Scientist: How does a binder cover exposed hydrophobic side chains when arginines and a lysine crowd around them? That is the problem at this mostly helical site on a sigma24 family RNA polymerase protein from Leucobacter aridicollis.

The target, possibly one domain of the protein, is: MVLVPRAADGDEDALRALIVQHAPTMRALARRLMATDCEVDRVVRQAFMIVLTSLDGGEDDARGLKMKLLQHTCRESLARNSYLDVLKRREDGYRYNECS

The starting 93-residue minibinder is: GRERRRAFLRRVLAKIPRLKSPALRRIWRRVARFAVELQDPDSEFSGLSIEDKKAILRALVESAAEREAASPPDPAAAEAREMLYDFYQRVGQ

The predicted pose of the binder on its target:
Amino acid sequence: MVLVPRAADGDEDALRALIVQHAPTMRALARRLMATDCEVDRVVRQAFMIVLTSLDGGEDDARGLKMKLLQHTCRESLARNSYLDVLKRREDGYRYNECS
Amino acid sequence: GRERRRAFLRRVLAKIPRLKSPALRRIWRRVARFAVELQDPDSEFSGLSIEDKKAILRALVESAAEREAASPPDPAAAEAREMLYDFYQRVGQ
């Protein structure tokens, strides 16, 4: 049985194989989108978590899965950058809001 | 070609300082630079199919639009989005 239906059924070997297959491209993409390299693995893991836990063996095929992985890598990268920007603004805003 | 991609990048980067939000400026600058790199035949992405590149660019534009929608309206952001959308339509030409 091909990888996607096996992964949708929870087969750990199939899940690991999909991660090995797609992680290099997703990491390269996240590396271009993230402000720091230390965040790359976090967003790649989040993209895998979102996509692989929502697999539907009857609706997802190898091509559709690849598209979802790439799409979520982009979405999670930009969301993570925005979150980190909010944290940085809170730190800067704290100093600014101290009536200086 | 390369000249066309560089001209596009210059035009988009010239619009970005007009954005009111520093966060939007960072997002759109990064998206614009990557959109150009994605089409560079010498980049690490040259092995991706045209369809994969289009899917990535669409995801980038949609994701950036989501960040823009969470911010106060900014006409310069709408302009940057439209320029990237036009660029996305040309992928594979």

Colleague: Binder F34, F45, I56 and L60 cover a patch formed by target L29, L33, L70 and C74. Around it, binder E37, E44 and D52 pair with positive charges. Every structure and outcome here is a computed prediction, with no laboratory measurement behind it. Each design builds on the best so far, the parent sequence.

Scientist: How do R26N, D52P and A55K affect recognition of the target?

Colleague: Predicted recognition suffers greatly, and no reliable pose emerges. In the parent sequence, binder R26 and D52 form salt bridges with target D85 and K66, while binder A55 touches target M67. Losing those charges could hurt, as could proline in helix 3, but their effects can't be separated.

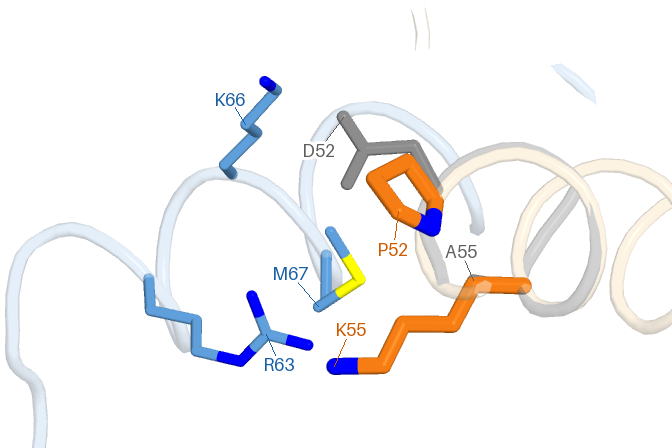
D52P and A55K, laid onto the earlier pose near target R63, K66 and M67, with old side chains gray, new ones orange and target residues blue. In every panel, a dashed line is a polar contact in that particular model; the description keeps to bonds found in a majority of the models.

Scientist: What should F34Q with E37R do to binding?

Colleague: They are expected to diminish it. On binder helix 2, F34 lies against target L29, R32 and L33, and glutamine loses the L33 contact. E37R turns a salt bridge with target R32 into a meeting of positive charges. Either change could contribute.

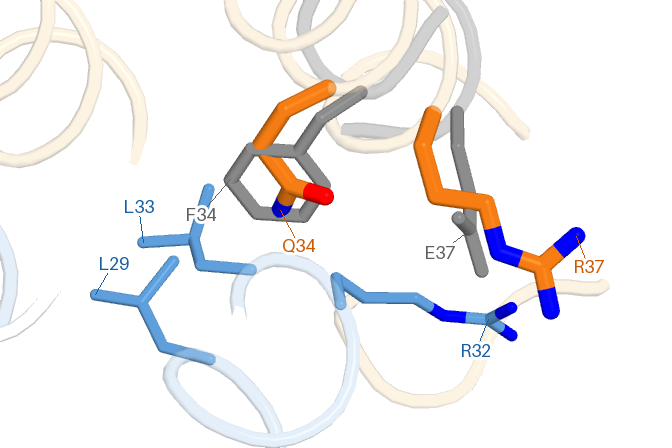
F34Q and E37R beside target L29, R32 and L33.

Scientist: Does the design with E44M, F45G and A64V bind more tightly or more loosely?

Colleague: Far more loosely, by prediction, and its placement is uncertain. The binder loop gives up the E44 charge that pairs with target R31 and R32, and the F45 ring that covers target A28, L29 and R32. Those losses plausibly matter more than enlarging binder A64, which only grazes target L78.

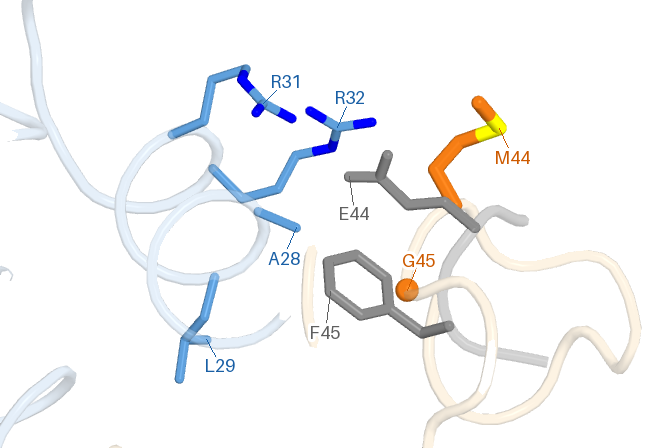
E44M and F45G, laid onto the earlier pose near target A28, L29, R31 and R32.

Scientist: What happens to recognition with F45Y, I56T and R67M?

Colleague: Modelled recognition falls sharply, leaving no dependable pose. Tyrosine adds a hydroxyl to the loop's packed ring, and threonine puts a polar group where binder I56 meets target L70. Burying either could be costly. Binder R67 only brushes target L78, A79 and S82, though its replacement may also count.

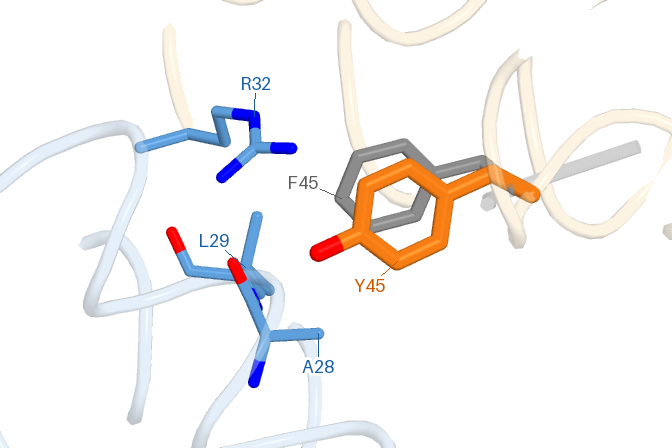
F45Y, laid onto the earlier pose near target A28, L29 and R32.

Scientist: What is the expected effect of R30I, F34D and E51W?

Colleague: Much weaker binding is expected, with no settled pose. Isoleucine cannot reproduce the hydrogen bonds from the binder's R30 side chain to the backbone of target L33 and M34. F34D puts a charge where a ring meets target leucines, probably another penalty. Binder E51 scarcely reaches target R63 in the parent sequence.

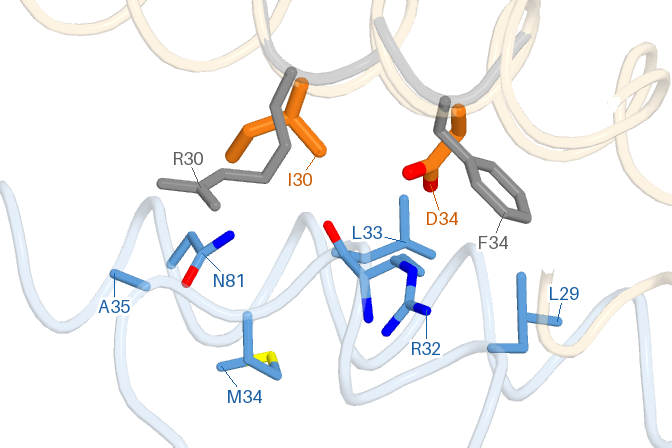
R30I and F34D, laid onto the earlier pose near target L29, R32, L33, M34 and A35.

Scientist: Is binding tighter or looser with E44W and A59S?

Colleague: Much looser in the prediction, which cannot place the binder reliably. Tryptophan removes the loop's charge pairing with target R31 and R32, and serine adds polarity where binder A59 sits against target Q71 and C74. Both are plausible causes.

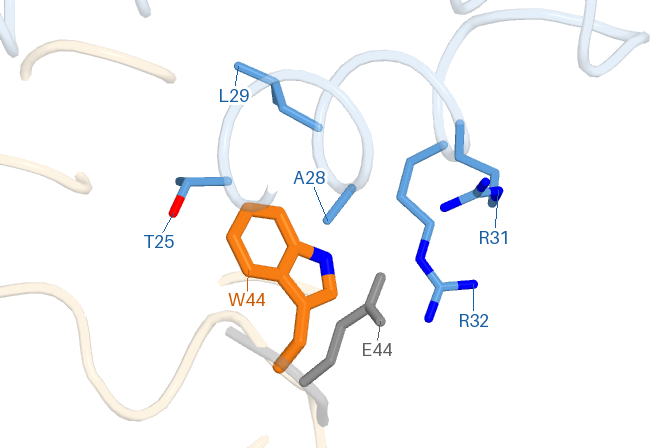
E44W beside target T25, A28, L29, R31 and R32.

Scientist: How does recognition respond to S21D and Q39L?

Colleague: It is predicted to improve, so this becomes the parent sequence. Neither binder position, 21 in a loop or 39 in helix 2, holds a steady target contact before or after, and binder F45 loses its contact with target L29. The contacts don't explain the gain.

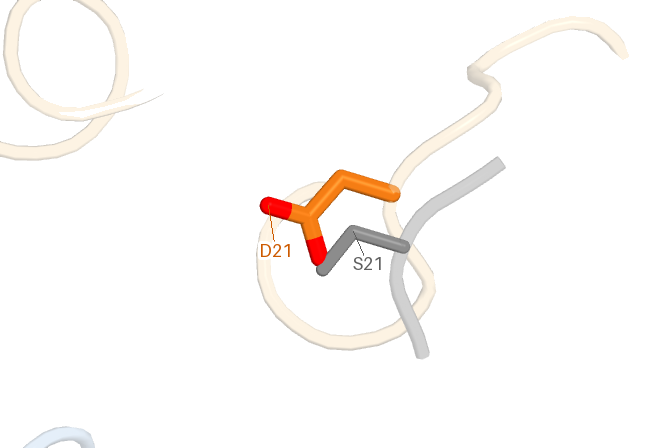
S21D, with no target residue close enough to draw.

Scientist: What should L60H do?

Colleague: It is expected to diminish binding severely, and no trustworthy pose remains. Binder L60, on helix 3, rests against target L33 and C74. Since this substitution stands alone, it suggests that the hydrophobic spot tolerates a polar, differently shaped ring poorly.

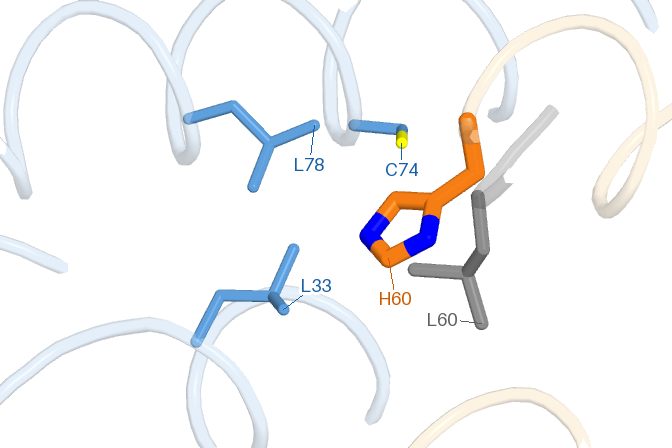
L60H beside target L33, C74 and L78.

Scientist: Does Y88L tighten or loosen binding?

Colleague: It tightens predicted binding and is carried forward. Neither residue at this helix 4 position steadily touches the target. Elsewhere, binder E44 gains a salt bridge with target R32, and binder F45 and D52 gain packing against target L29 and M67, respectively. Binder A59 loses target C74, and binder S63 loses a hydrogen bond to the target's R75 backbone. The benefit may be indirect, through the binder's own packing.

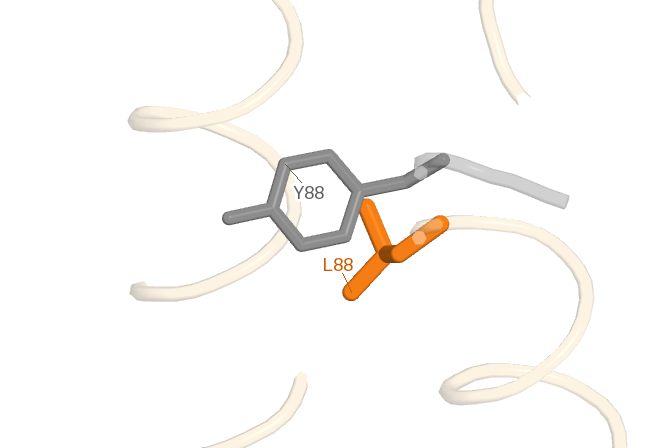
Y88L, with no target residue within drawing range.

Scientist: What does D52E do to recognition?

Colleague: Computed recognition improves, and E52 joins the parent sequence. On helix 3, aspartate pairs with target R63 and K66 and touches M67. Glutamate gives up the R63 bridge, keeps the K66 one, and lies along target K66, M67 and L70. Binder A55 also gains target Q71, while binder I56 gains target L29 and C74. The extra methylene seems to let one side chain both pair and pack well.

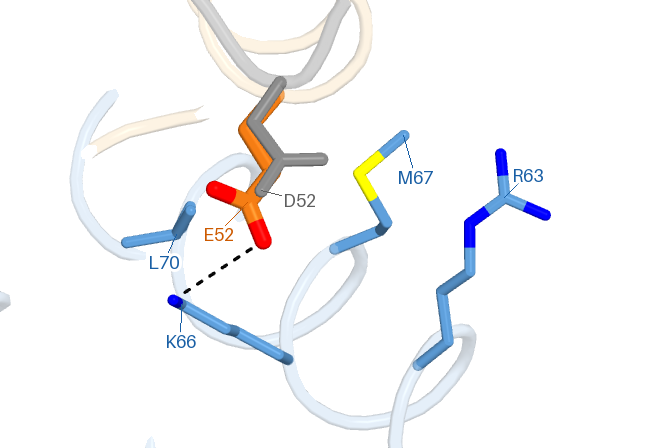
D52E beside target R63, K66, M67 and L70.

Scientist: What is expected from I27A, E51P and E52D?

Colleague: Greatly diminished binding is predicted. Binder D52 pairs with target R63 instead of K66, and the extra packing by binder A55 and I56 disappears. E51P removes a salt bridge with target R63 and may disturb helix 3, while I27A loses a faint touch on target S82. This fits a preference for glutamate at 52, without isolating it.

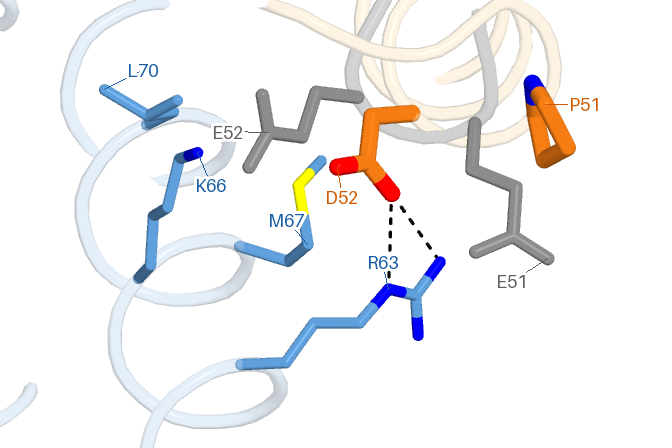
E52D and E51P beside target R63, K66, M67 and L70.

Scientist: Do L24R and I50V give a tighter or looser hold?

Colleague: A looser one, as modelled. Neither position, in binder helices 2 and 3, has a steady target contact before or after. Binder I27 and R67 even gain packing against target N81 and L78, respectively, so the contacts leave the decline unexplained.

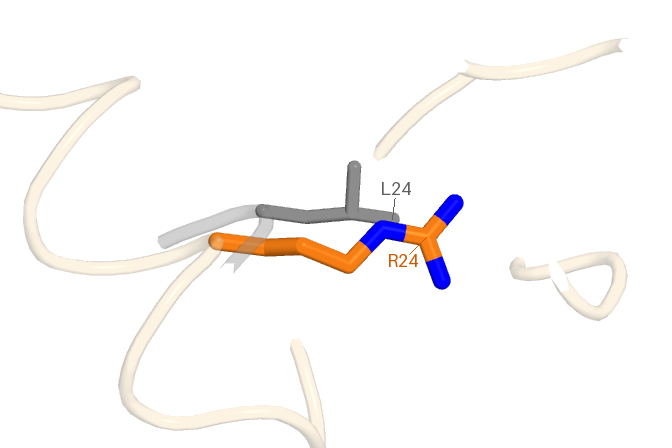
L24R, with the old binder laid onto the new pose and no target residue near enough to draw.

Scientist: How does F87M affect recognition?

Colleague: Predicted recognition looks essentially the same, and the parent sequence stays. Both side chains are hydrophobic, and neither makes a lasting target contact from this position in binder helix 4.

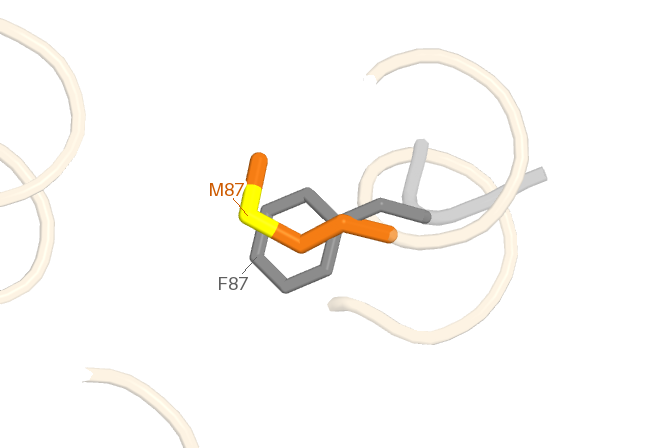
F87M, with no target residue close enough to show.

Scientist: What should E44W do on its own?

Colleague: It is expected to diminish binding. In this parent sequence, binder E44 pairs with target R31. Tryptophan instead rests on target T25 and A28, and binder E62 gains a salt bridge with target R75. Apparently these contacts don't repay the loop's lost charge.

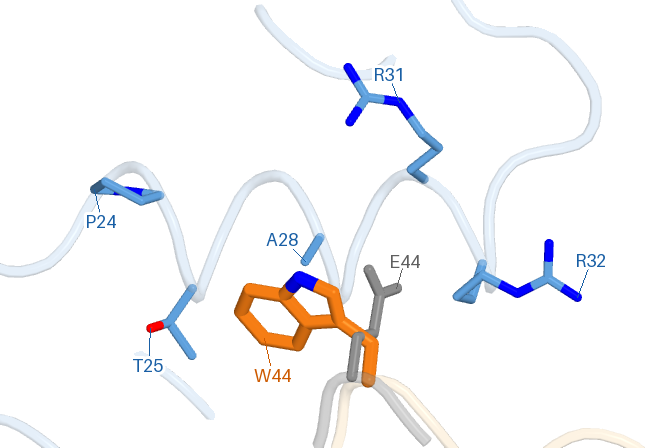
E44W beside target P24, T25, A28, R31 and R32.

Scientist: Does the design with I27S, F87M and R90S bind more tightly or more loosely?

Colleague: More tightly, by prediction, and all three are kept. Binder position 27 trades a glancing contact with target S82 for one with L78, and binder R30 shifts its packing from target L33 to A35. Binder positions 87 and 90 still lack steady target contacts. F87M alone changes little, which points to the other substitutions or the combination, but the contacts offer no clear cause.

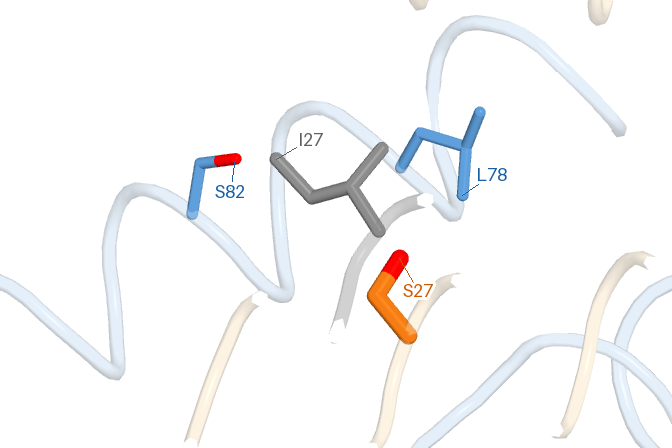
I27S beside target L78 and S82.

Scientist: How does recognition fare with F34D, E51V and S63Y?

Colleague: It suffers greatly in the prediction, with no reliable pose. Aspartate removes the ring covering target R32 and L33, and tyrosine may crowd the place where binder S63 meets target L78. Binder E51 only skims target R63 and M67 in the parent sequence. No single substitution can take the blame.

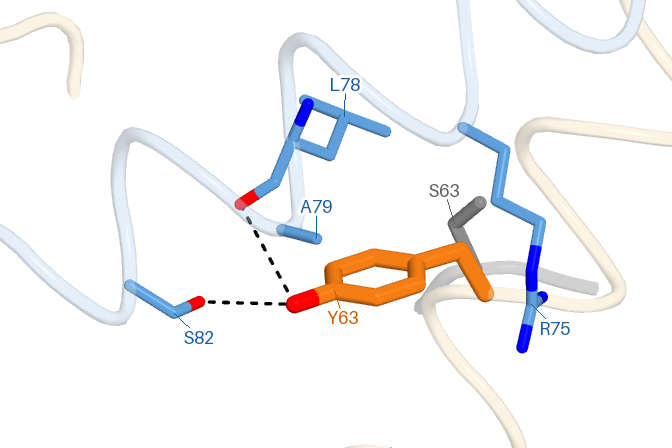
S63Y beside target R75, L78, A79 and S82.

Scientist: Which design comes out best overall?

Colleague: The one carrying S21D, I27S, Q39L, D52E, F87M, Y88L and R90S. Its predicted binding is far better than the start's, and its interface is confidently modelled. In this complex, binder D21 pairs with target R89, and binder A23 rests on target D85.

Its sequence is: GRERRRAFLRRVLAKIPRLKDPALRRSWRRVARFAVELLDPDSEFSGLSIEEKKAILRALVESAAEREAASPPDPAAAEAREMLYDMLQSVGQ

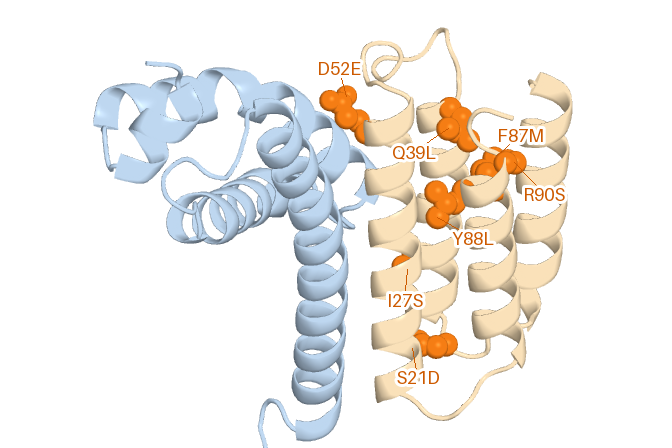
The whole final complex, with the target pale blue, the binder pale orange and side chains that differ from the start as orange spheres.

Scientist: So what does this target want from a binder?

Colleague: The predictions favor a hydrophobic centre with an acidic rim. Binder F34 and F45 supply rings over target L29, R32 and L33, while binder I56 and L60 supply aliphatic chains reaching target L70, C74 and L78. Among these binder positions, only 60 is tested alone. Small binder residues A55, A59 and S63 fit close to the target helix, and binder R30 hydrogen-bonds to the target backbone.

At the rim, the predictions favor glutamates at binder 37 and 44 facing target R32 and its neighbour R31, and glutamate over aspartate at binder 52 facing target K66. Positions away from the interface can help too, as leucine at binder 88 does. They argue against polar or charged replacements in the hydrophobic centre and against trading the loop's acid for bulk. Positive charge opposite target R32 and proline in binder helix 3 also look best avoided, though that evidence comes only from combined substitutions.